Substitutions in a minibinder against RusA

The target was the Holliday junction resolvase RusA: MKLKLIIDNNVLDKYNKYYFKKHPRARKVPIEKPIHPSINVWMILMRPAMNLLKQKWKDFIIWYINDLGYQDFKIGNCIIEYTYFMPTKRRADNDNMTPKFINDGLVESGFLVDDDYKHLKKIILACDYDKNNPRTEIVVYINGQINIEEVIE

The starting minibinder was: SEEFIRLMAQFLAAQADDDYERGIELLKQIAAVNEEMRPILEKYASVQRAIVNGEGDEEENLEDQADLSVQLYEALVAAGLEEAIEEEYLSQ

Predicted structure:
Amino acid sequence: MKLKLIIDNNVLDKYNKYYFKKHPRARKVPIEKPIHPSINVWMILMRPAMNLLKQKWKDFIIWYINDLGYQDFKIGNCIIEYTYFMPTKRRADNDNMTPKFINDGLVESGFLVDDDYKHLKKIILACDYDKNNPRTEIVVYINGQINIEEVIE
Amino acid sequence: SEEFIRLMAQFLAAQADDDYERGIELLKQIAAVNEEMRPILEKYASVQRAIVNGEGDEEENLEDQADLSVQLYEALVAAGLEEAIEEEYLSQ
């Protein structure tokens, strides 16, 4: 069984409206880009700033899972593919795009039971380019095998 | 330059150790040797000083630091320096 979640600017616009209703004094959008921050960015933050960034992403993912109606799905055995479609052709190393904050939200929303190796068996990270529609595509293979030809193209 | 790369690696180490006073001083030293990134680095140092001193609105300052971290990383990528800084950091 396969589920596909897409985080694009339309999803962010919906979340921003929800967020500002809940936080009427907020001055900045909570999530500026539909792409998880690179490890190189959050590694240089002061620890409180990194924790704030982590919490903003986690809250966004919890909201998104709830908006889709997938809260408490309790997926206990899966493989997840994360593909980041970048708005520029700049160099991007796949292994710097670890989805740590996304996974925290997937677990806390109850979409996943846990993200340890016993529940989330494998992660596939990919980067691509799409100037007109930057986004994150998350494909969840529930209790299934991956077709390598489908993943590779 | 090699001095810029060395100072940036020391800055990353200071942040990893929660040594934010040293982080601020390193940001100032880096700004002195790199005119192109000086505006970002000085603003980063100012925001980090405000956070350390408990000045201003804490959440706004933490959000500003996150924005500046993105800008700094993107500037390092544009200059082609991120890999060299990583190698220097890991060599220490």

All structures and outcomes described here were predicted by a structural model and, though plausible, have not been verified by experiment.

The first mutant changed the binder's alanine 16 to valine and glutamine 65 to lysine. It ranked worse than the starting design, which remained the baseline. Gln65 had rested against target Leu45 and Met46 and hydrogen-bonded to the Met46 backbone, while Ala16 only grazed target Arg47. The mutant could not be placed reliably on RusA, so a poor fit of charged lysine at this backbone site was only a possible explanation.

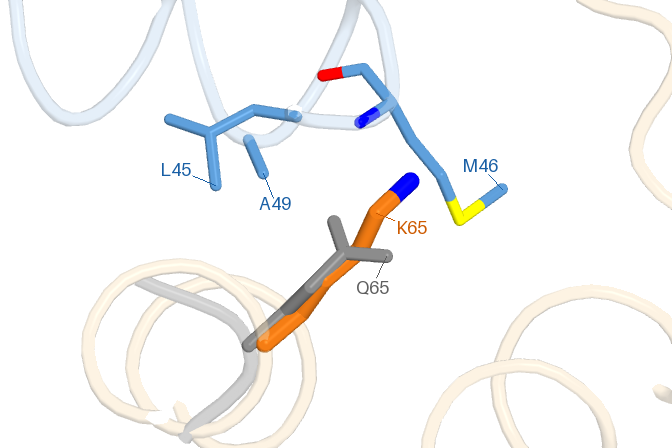
Glutamine 65 to lysine near target Leu45, Met46 and Ala49, with the mutant overlaid on the earlier pose, the old side chain gray, the new one orange and target residues blue. Only one of the repeated predictions is pictured each time, with dashes for its possible hydrogen bonds; the text counts only contacts that most of the models share.

Next, alanine 32 was changed to glutamate and glutamine 48 to leucine. The calculation disfavored the pair. Ala32, in the binder's second helix, had no stable contact with RusA, whereas Gln48, in the third, lay against target Met46. Leucine might seem a natural neighbor for methionine, but no dependable binding pose emerged to show what either new residue did.

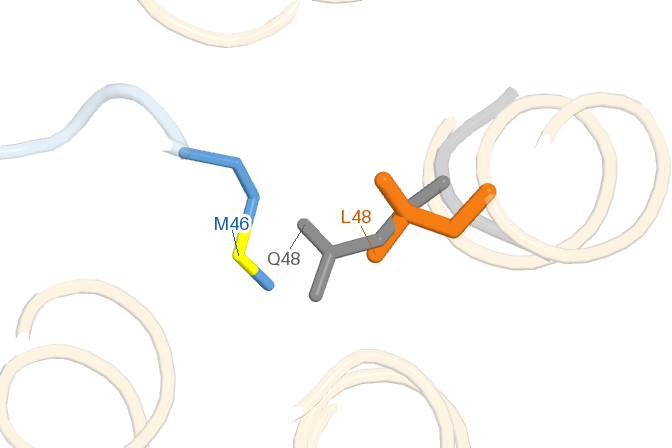
Glutamine 48 to leucine beside target Met46.

Changing glutamate 59 to arginine and tyrosine 73 to alanine, both in the fourth helix, gave a large predicted gain and a new baseline. Glu59 had hardly reached the target, but Arg59 hydrogen-bonded to its Tyr19 and leaned on its Leu52. Ala73 stayed against target Asn40, giving up tyrosine's hydrogen bond there and its contact with target Val41. Elsewhere, binder Phe11 met target Ile44, binder Glu63 met target Lys28, and the backbone of binder Ala16 hydrogen-bonded to target Arg47. Removing the bulky ring may have let the binder settle differently, although neither substitution was tested alone.

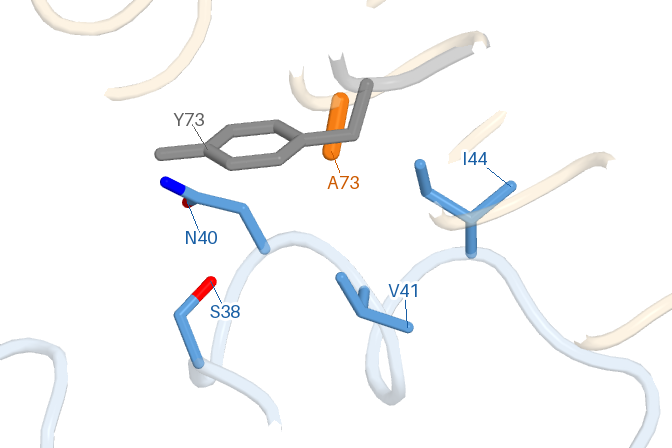
Tyrosine 73 to alanine near target Asn40, Val41 and Ile44.

On this baseline, glutamine 15 to arginine was combined with tyrosine 20 to phenylalanine. The mutant ranked far worse. Gln15 had hydrogen-bonded to the backbone of target Ile44, and Tyr20 to that of target Arg47 while covering the neighboring Met46. Phenylalanine lacks the hydroxyl for such a bond, and arginine is longer than glutamine and charged. Both backbone bonds may have suffered, but the predicted complex was too uncertain to tell.

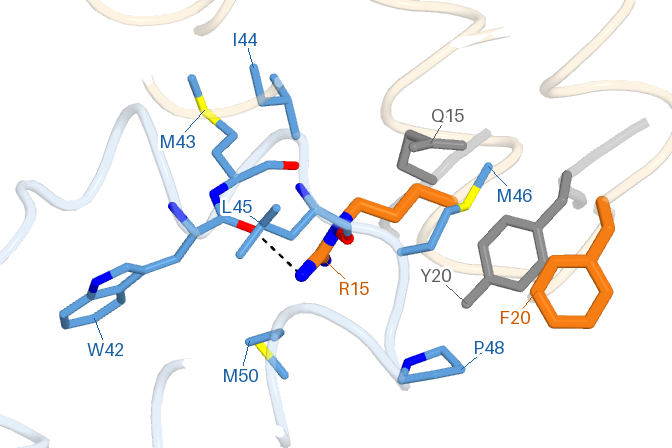
Glutamine 15 to arginine and tyrosine 20 to phenylalanine around target Ile44, Leu45 and Met46.

The fifth mutant carried glutamate 63 to tyrosine and glutamine 65 to tryptophan, and was expected to reduce affinity sharply. It removed the carboxylate that paired with target Lys56 and the amide that bonded to the backbone of target Met46. No trustworthy pose was found. Large aromatic rings were plausibly poor replacements for these polar groups.

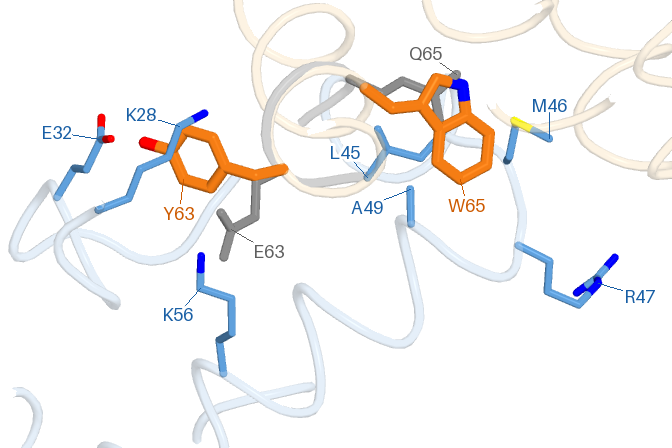
Glutamate 63 to tyrosine and glutamine 65 to tryptophan, overlaid on the earlier pose near target Lys28, Met46 and Lys56.

Tyrosine 20 to asparagine with arginine 59 to valine produced a large predicted loss. Neither shorter side chain kept a lasting hold on RusA: position 20 let go of target Met46 and Arg47, and position 59 of target Tyr19 and Leu52. Asparagine can form hydrogen bonds, but it probably could not span the distance that tyrosine had.

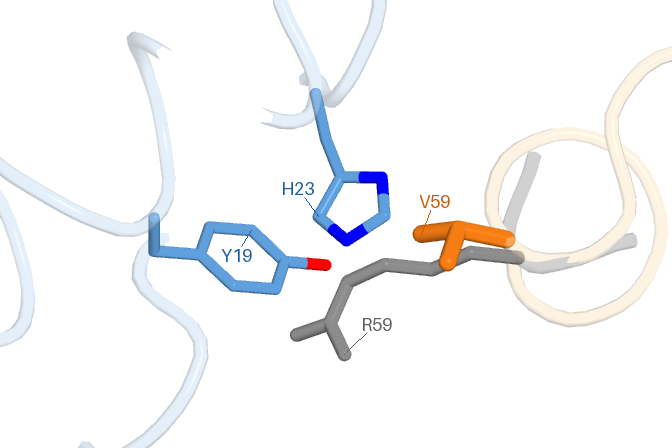
Arginine 59 to valine near target Tyr19 and His23, with the old binder overlaid on the new pose.

Glutamate 63 to glutamine and glutamate 74 to glutamine came next, and the calculation strongly disfavored them. Glu63 had formed a salt bridge with target Lys56, and Glu74 with target Lys33 and Arg90. The neutral amides merely brushed these residues. Because glutamine is about the size of glutamate, lost charge was the likely cause, though this mutant could not show which position mattered.

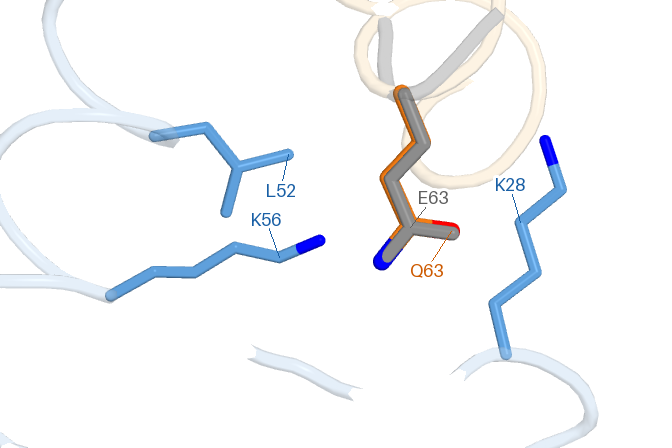
Glutamate 63 to glutamine among target Lys28, Leu52 and Lys56.

The eighth mutant changed serine 69 to alanine and alanine 78 to glutamate. It ranked better and became the baseline. Ala69 kept serine's contacts with target Ile44 and Leu45, though not Val41, and its methyl group may have suited this nonpolar patch better than a hydroxyl. Position 78, previously without a stable partner, gained a salt bridge to target Arg90, and binder Tyr89 came against target Met43. Either substitution could have supplied the gain.

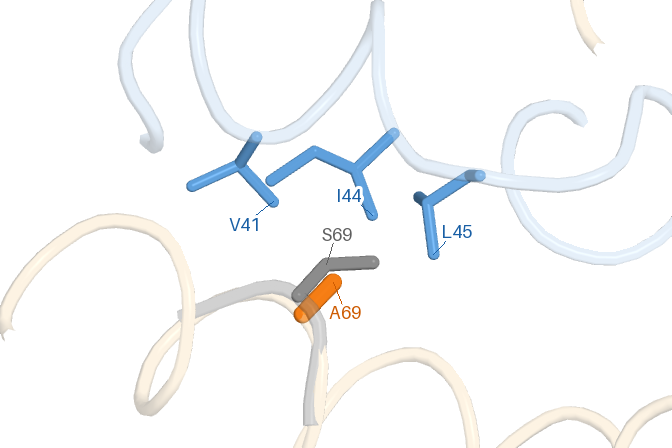
Serine 69 to alanine facing target Val41, Ile44 and Leu45.

Aspartate 64 to asparagine with glutamine 65 to asparagine left the ranking essentially unchanged, and the baseline was kept. At position 64, a hydrogen bond to target Lys28 replaced the salt bridge. Asn65 traded contact with target Leu45 for Ala49 but preserved the bond to the Met46 backbone. Set beside the lysine and tryptophan mutants, this suggested that an amide at position 65 mattered more than its exact length.

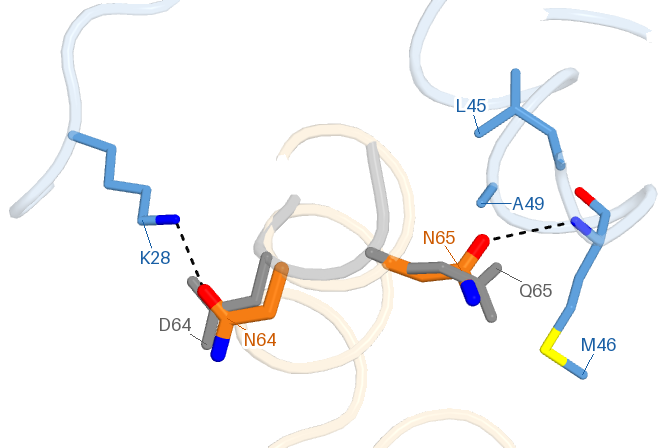
Aspartate 64 to asparagine and glutamine 65 to asparagine near target Lys28, Leu45, Met46 and Ala49.

When leucine 62 was changed to valine and glutamate 82 to tyrosine, predicted affinity fell steeply. Leu62 had covered target Pro48, Ala49 and Leu52, and valine no longer reached the proline. Binder Arg59 also slipped off target Leu52, and binder Gln65 off target Leu45. In the fifth helix, Tyr82 exchanged glutamate's hydrogen bonds with target Asn40 and Asn96 for a bond to the Asn40 backbone. Valine's shorter reach or tyrosine's bulk may have outweighed any benefit of removing a negative charge near target Asp93.

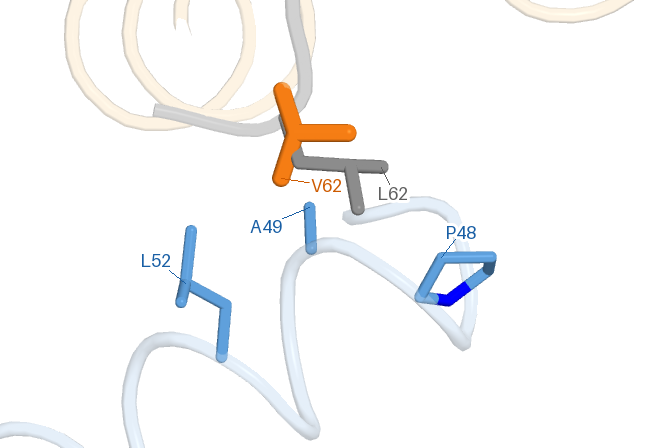
Leucine 62 to valine beside target Pro48, Ala49 and Leu52.

Alanine 66 to isoleucine together with valine 70 to proline was expected to enhance affinity, and both were carried forward. Ala66 had only skimmed target Leu45, whereas Ile66 reached a hydrophobic patch formed by target Ala49, Leu52 and Leu53. Pro70 kept valine's contact with target Val41, although proline often strains a helix. Other contacts shifted: binder Ala73 and Val77 settled against target Asn40, while binder Glu74 lost its salt bridge to target Lys33. The added nonpolar burial at position 66 was the most obvious explanation, but proline's share could not be separated.

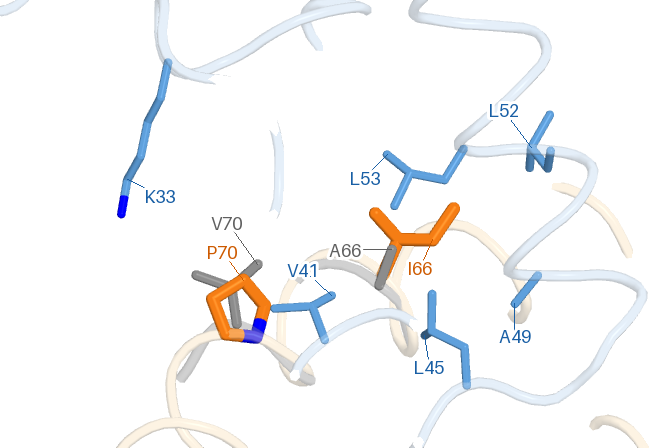
Alanine 66 to isoleucine and valine 70 to proline near target Val41, Ala49, Leu52 and Leu53.

The twelfth mutant, phenylalanine 11 to valine with glutamine 48 to asparagine, ranked worse than this new baseline. Phe11 had lain against target Ile44, but valine made no steady contact, and binder Tyr44 also lost its packing against that isoleucine. Asn48 still touched target Met46, as glutamine had. Thinner coverage of Ile44 was a reasonable explanation, though shortening residue 48 may also have cost something.

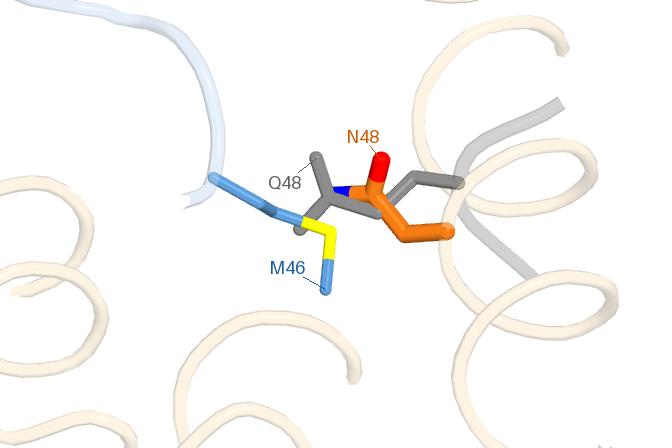
Glutamine 48 to asparagine beside target Met46.

Tyrosine 20 to valine and isoleucine 66 to tyrosine were then tried, with a large predicted loss. Val20 still touched target Met46 but could not hydrogen-bond to the Arg47 backbone. Tyr66 retained target Leu53 while losing Ala49 and Leu52, so the larger side chain covered less of the patch. Either change could have contributed.

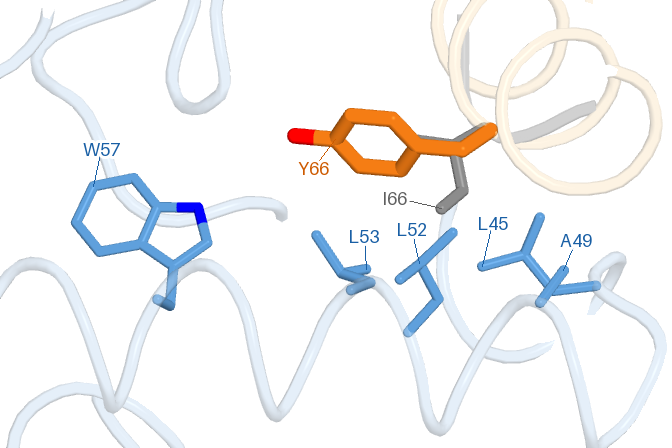
Isoleucine 66 to tyrosine among target Ala49, Leu52, Leu53 and Trp57.

Changing alanine 16 to tyrosine and tyrosine 44 to tryptophan made little difference to the ranking, and neither was adopted. Position 16 bonded to target Arg47 through its own backbone, which tyrosine left intact. Binder Trp44 lost the hydrogen bond to the backbone of target Ile44 but spread across that residue and Leu45. The extra nonpolar contact may have offset the lost bond.

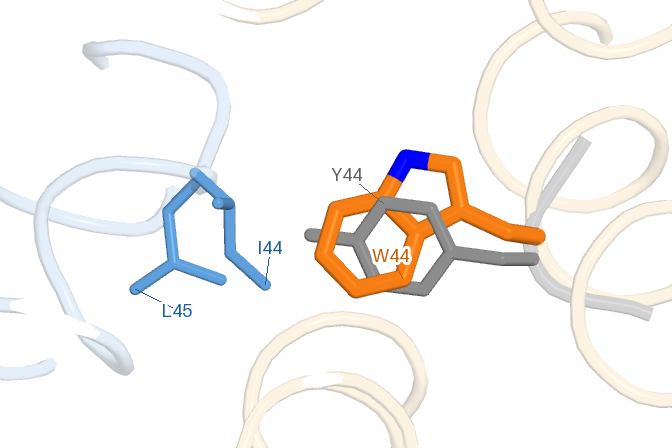
Tyrosine 44 to tryptophan beside target Ile44 and Leu45.

Glutamate 74 to lysine with glutamate 78 to arginine ranked about level with the baseline, which stayed in place. Both glutamates had formed salt bridges with target Arg90. Lys74 now put a positive charge near it, and Arg78 found no regular partner. The contacts did not explain this tolerance. It suggested that the Arg90 bridges contributed little, and that the earlier loss with paired glutamines owed more to position 63.

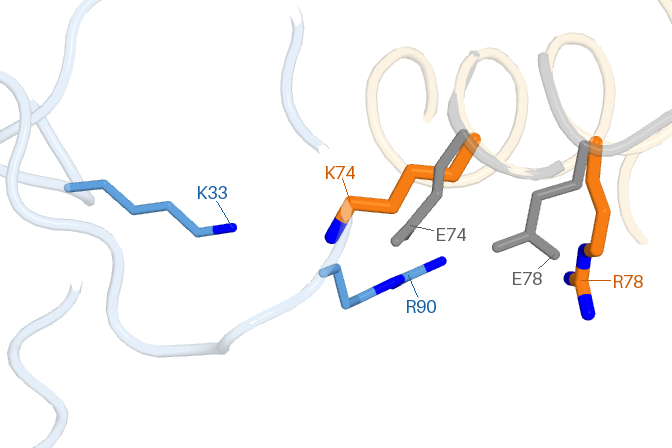
Glutamate 74 to lysine and glutamate 78 to arginine near target Lys33 and Arg90.

Leucine 62 to lysine with glutamate 74 to aspartate brought no clear predicted change and was not kept. Lys62 lay along target Pro48, Ala49 and Leu52 just as leucine had, presumably using the hydrocarbon part of its chain for the reach that valine lacked. Asp74 maintained the salt bridge to target Arg90.

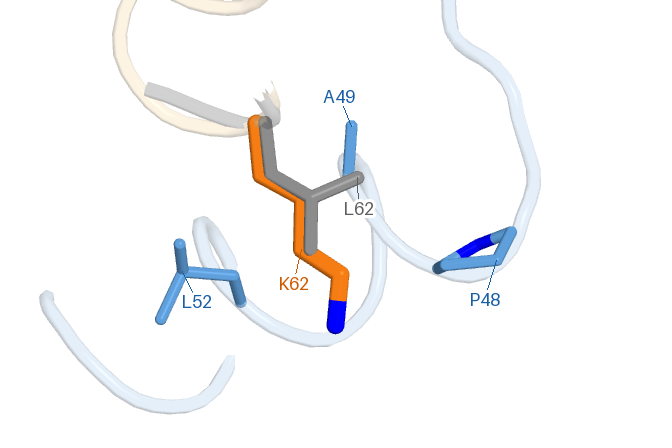
Leucine 62 to lysine beside target Pro48, Ala49 and Leu52.

The best design overall was the eleventh mutant, which ranked far better than the start and had a confidently predicted interface. It had acquired Arg59, Ile66, Ala69, Pro70, Ala73 and Glu78, giving the sequence: SEEFIRLMAQFLAAQADDDYERGIELLKQIAAVNEEMRPILEKYASVQRAIVNGEGDERENLEDQIDLAPQLAEALVEAGLEEAIEEEYLSQ

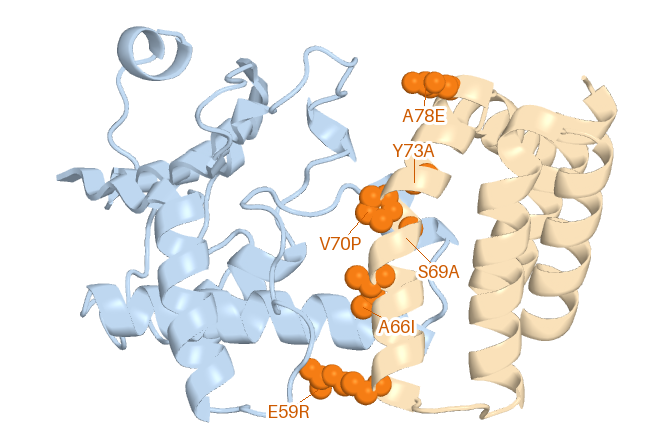
The final complex, with RusA pale blue, the binder pale orange and the side chains that differ from the start as orange spheres.

Taken together, the predictions favored a binder that gripped RusA from Ile44 to Arg47, hydrogen-bonding to its backbone while covering its nonpolar side chains. On the binder, this meant glutamine at 15, tyrosine at 20, an amide at 65, aromatic rings at 11 and 44, and glutamine at 48. For the adjoining target patch from Pro48 to Leu53, they favored a side chain with sufficient nonpolar reach at binder position 62 and isoleucine at 66, flanked by Arg59 and by a glutamate at 63 to pair with target Lys56. Small residues at binder positions 69 and 73 suited the target surface from Asn40 to Leu45, while charge at 64, 74 and 78 appeared negotiable.

Because substitutions always came in pairs, these assignments remained inferences. On that footing, the calculations argued against replacing the binder's Tyr20, removing the charge at 63, putting lysine or tryptophan at 65, shortening 11, 59 or 62 to valine, or placing tyrosine at 66.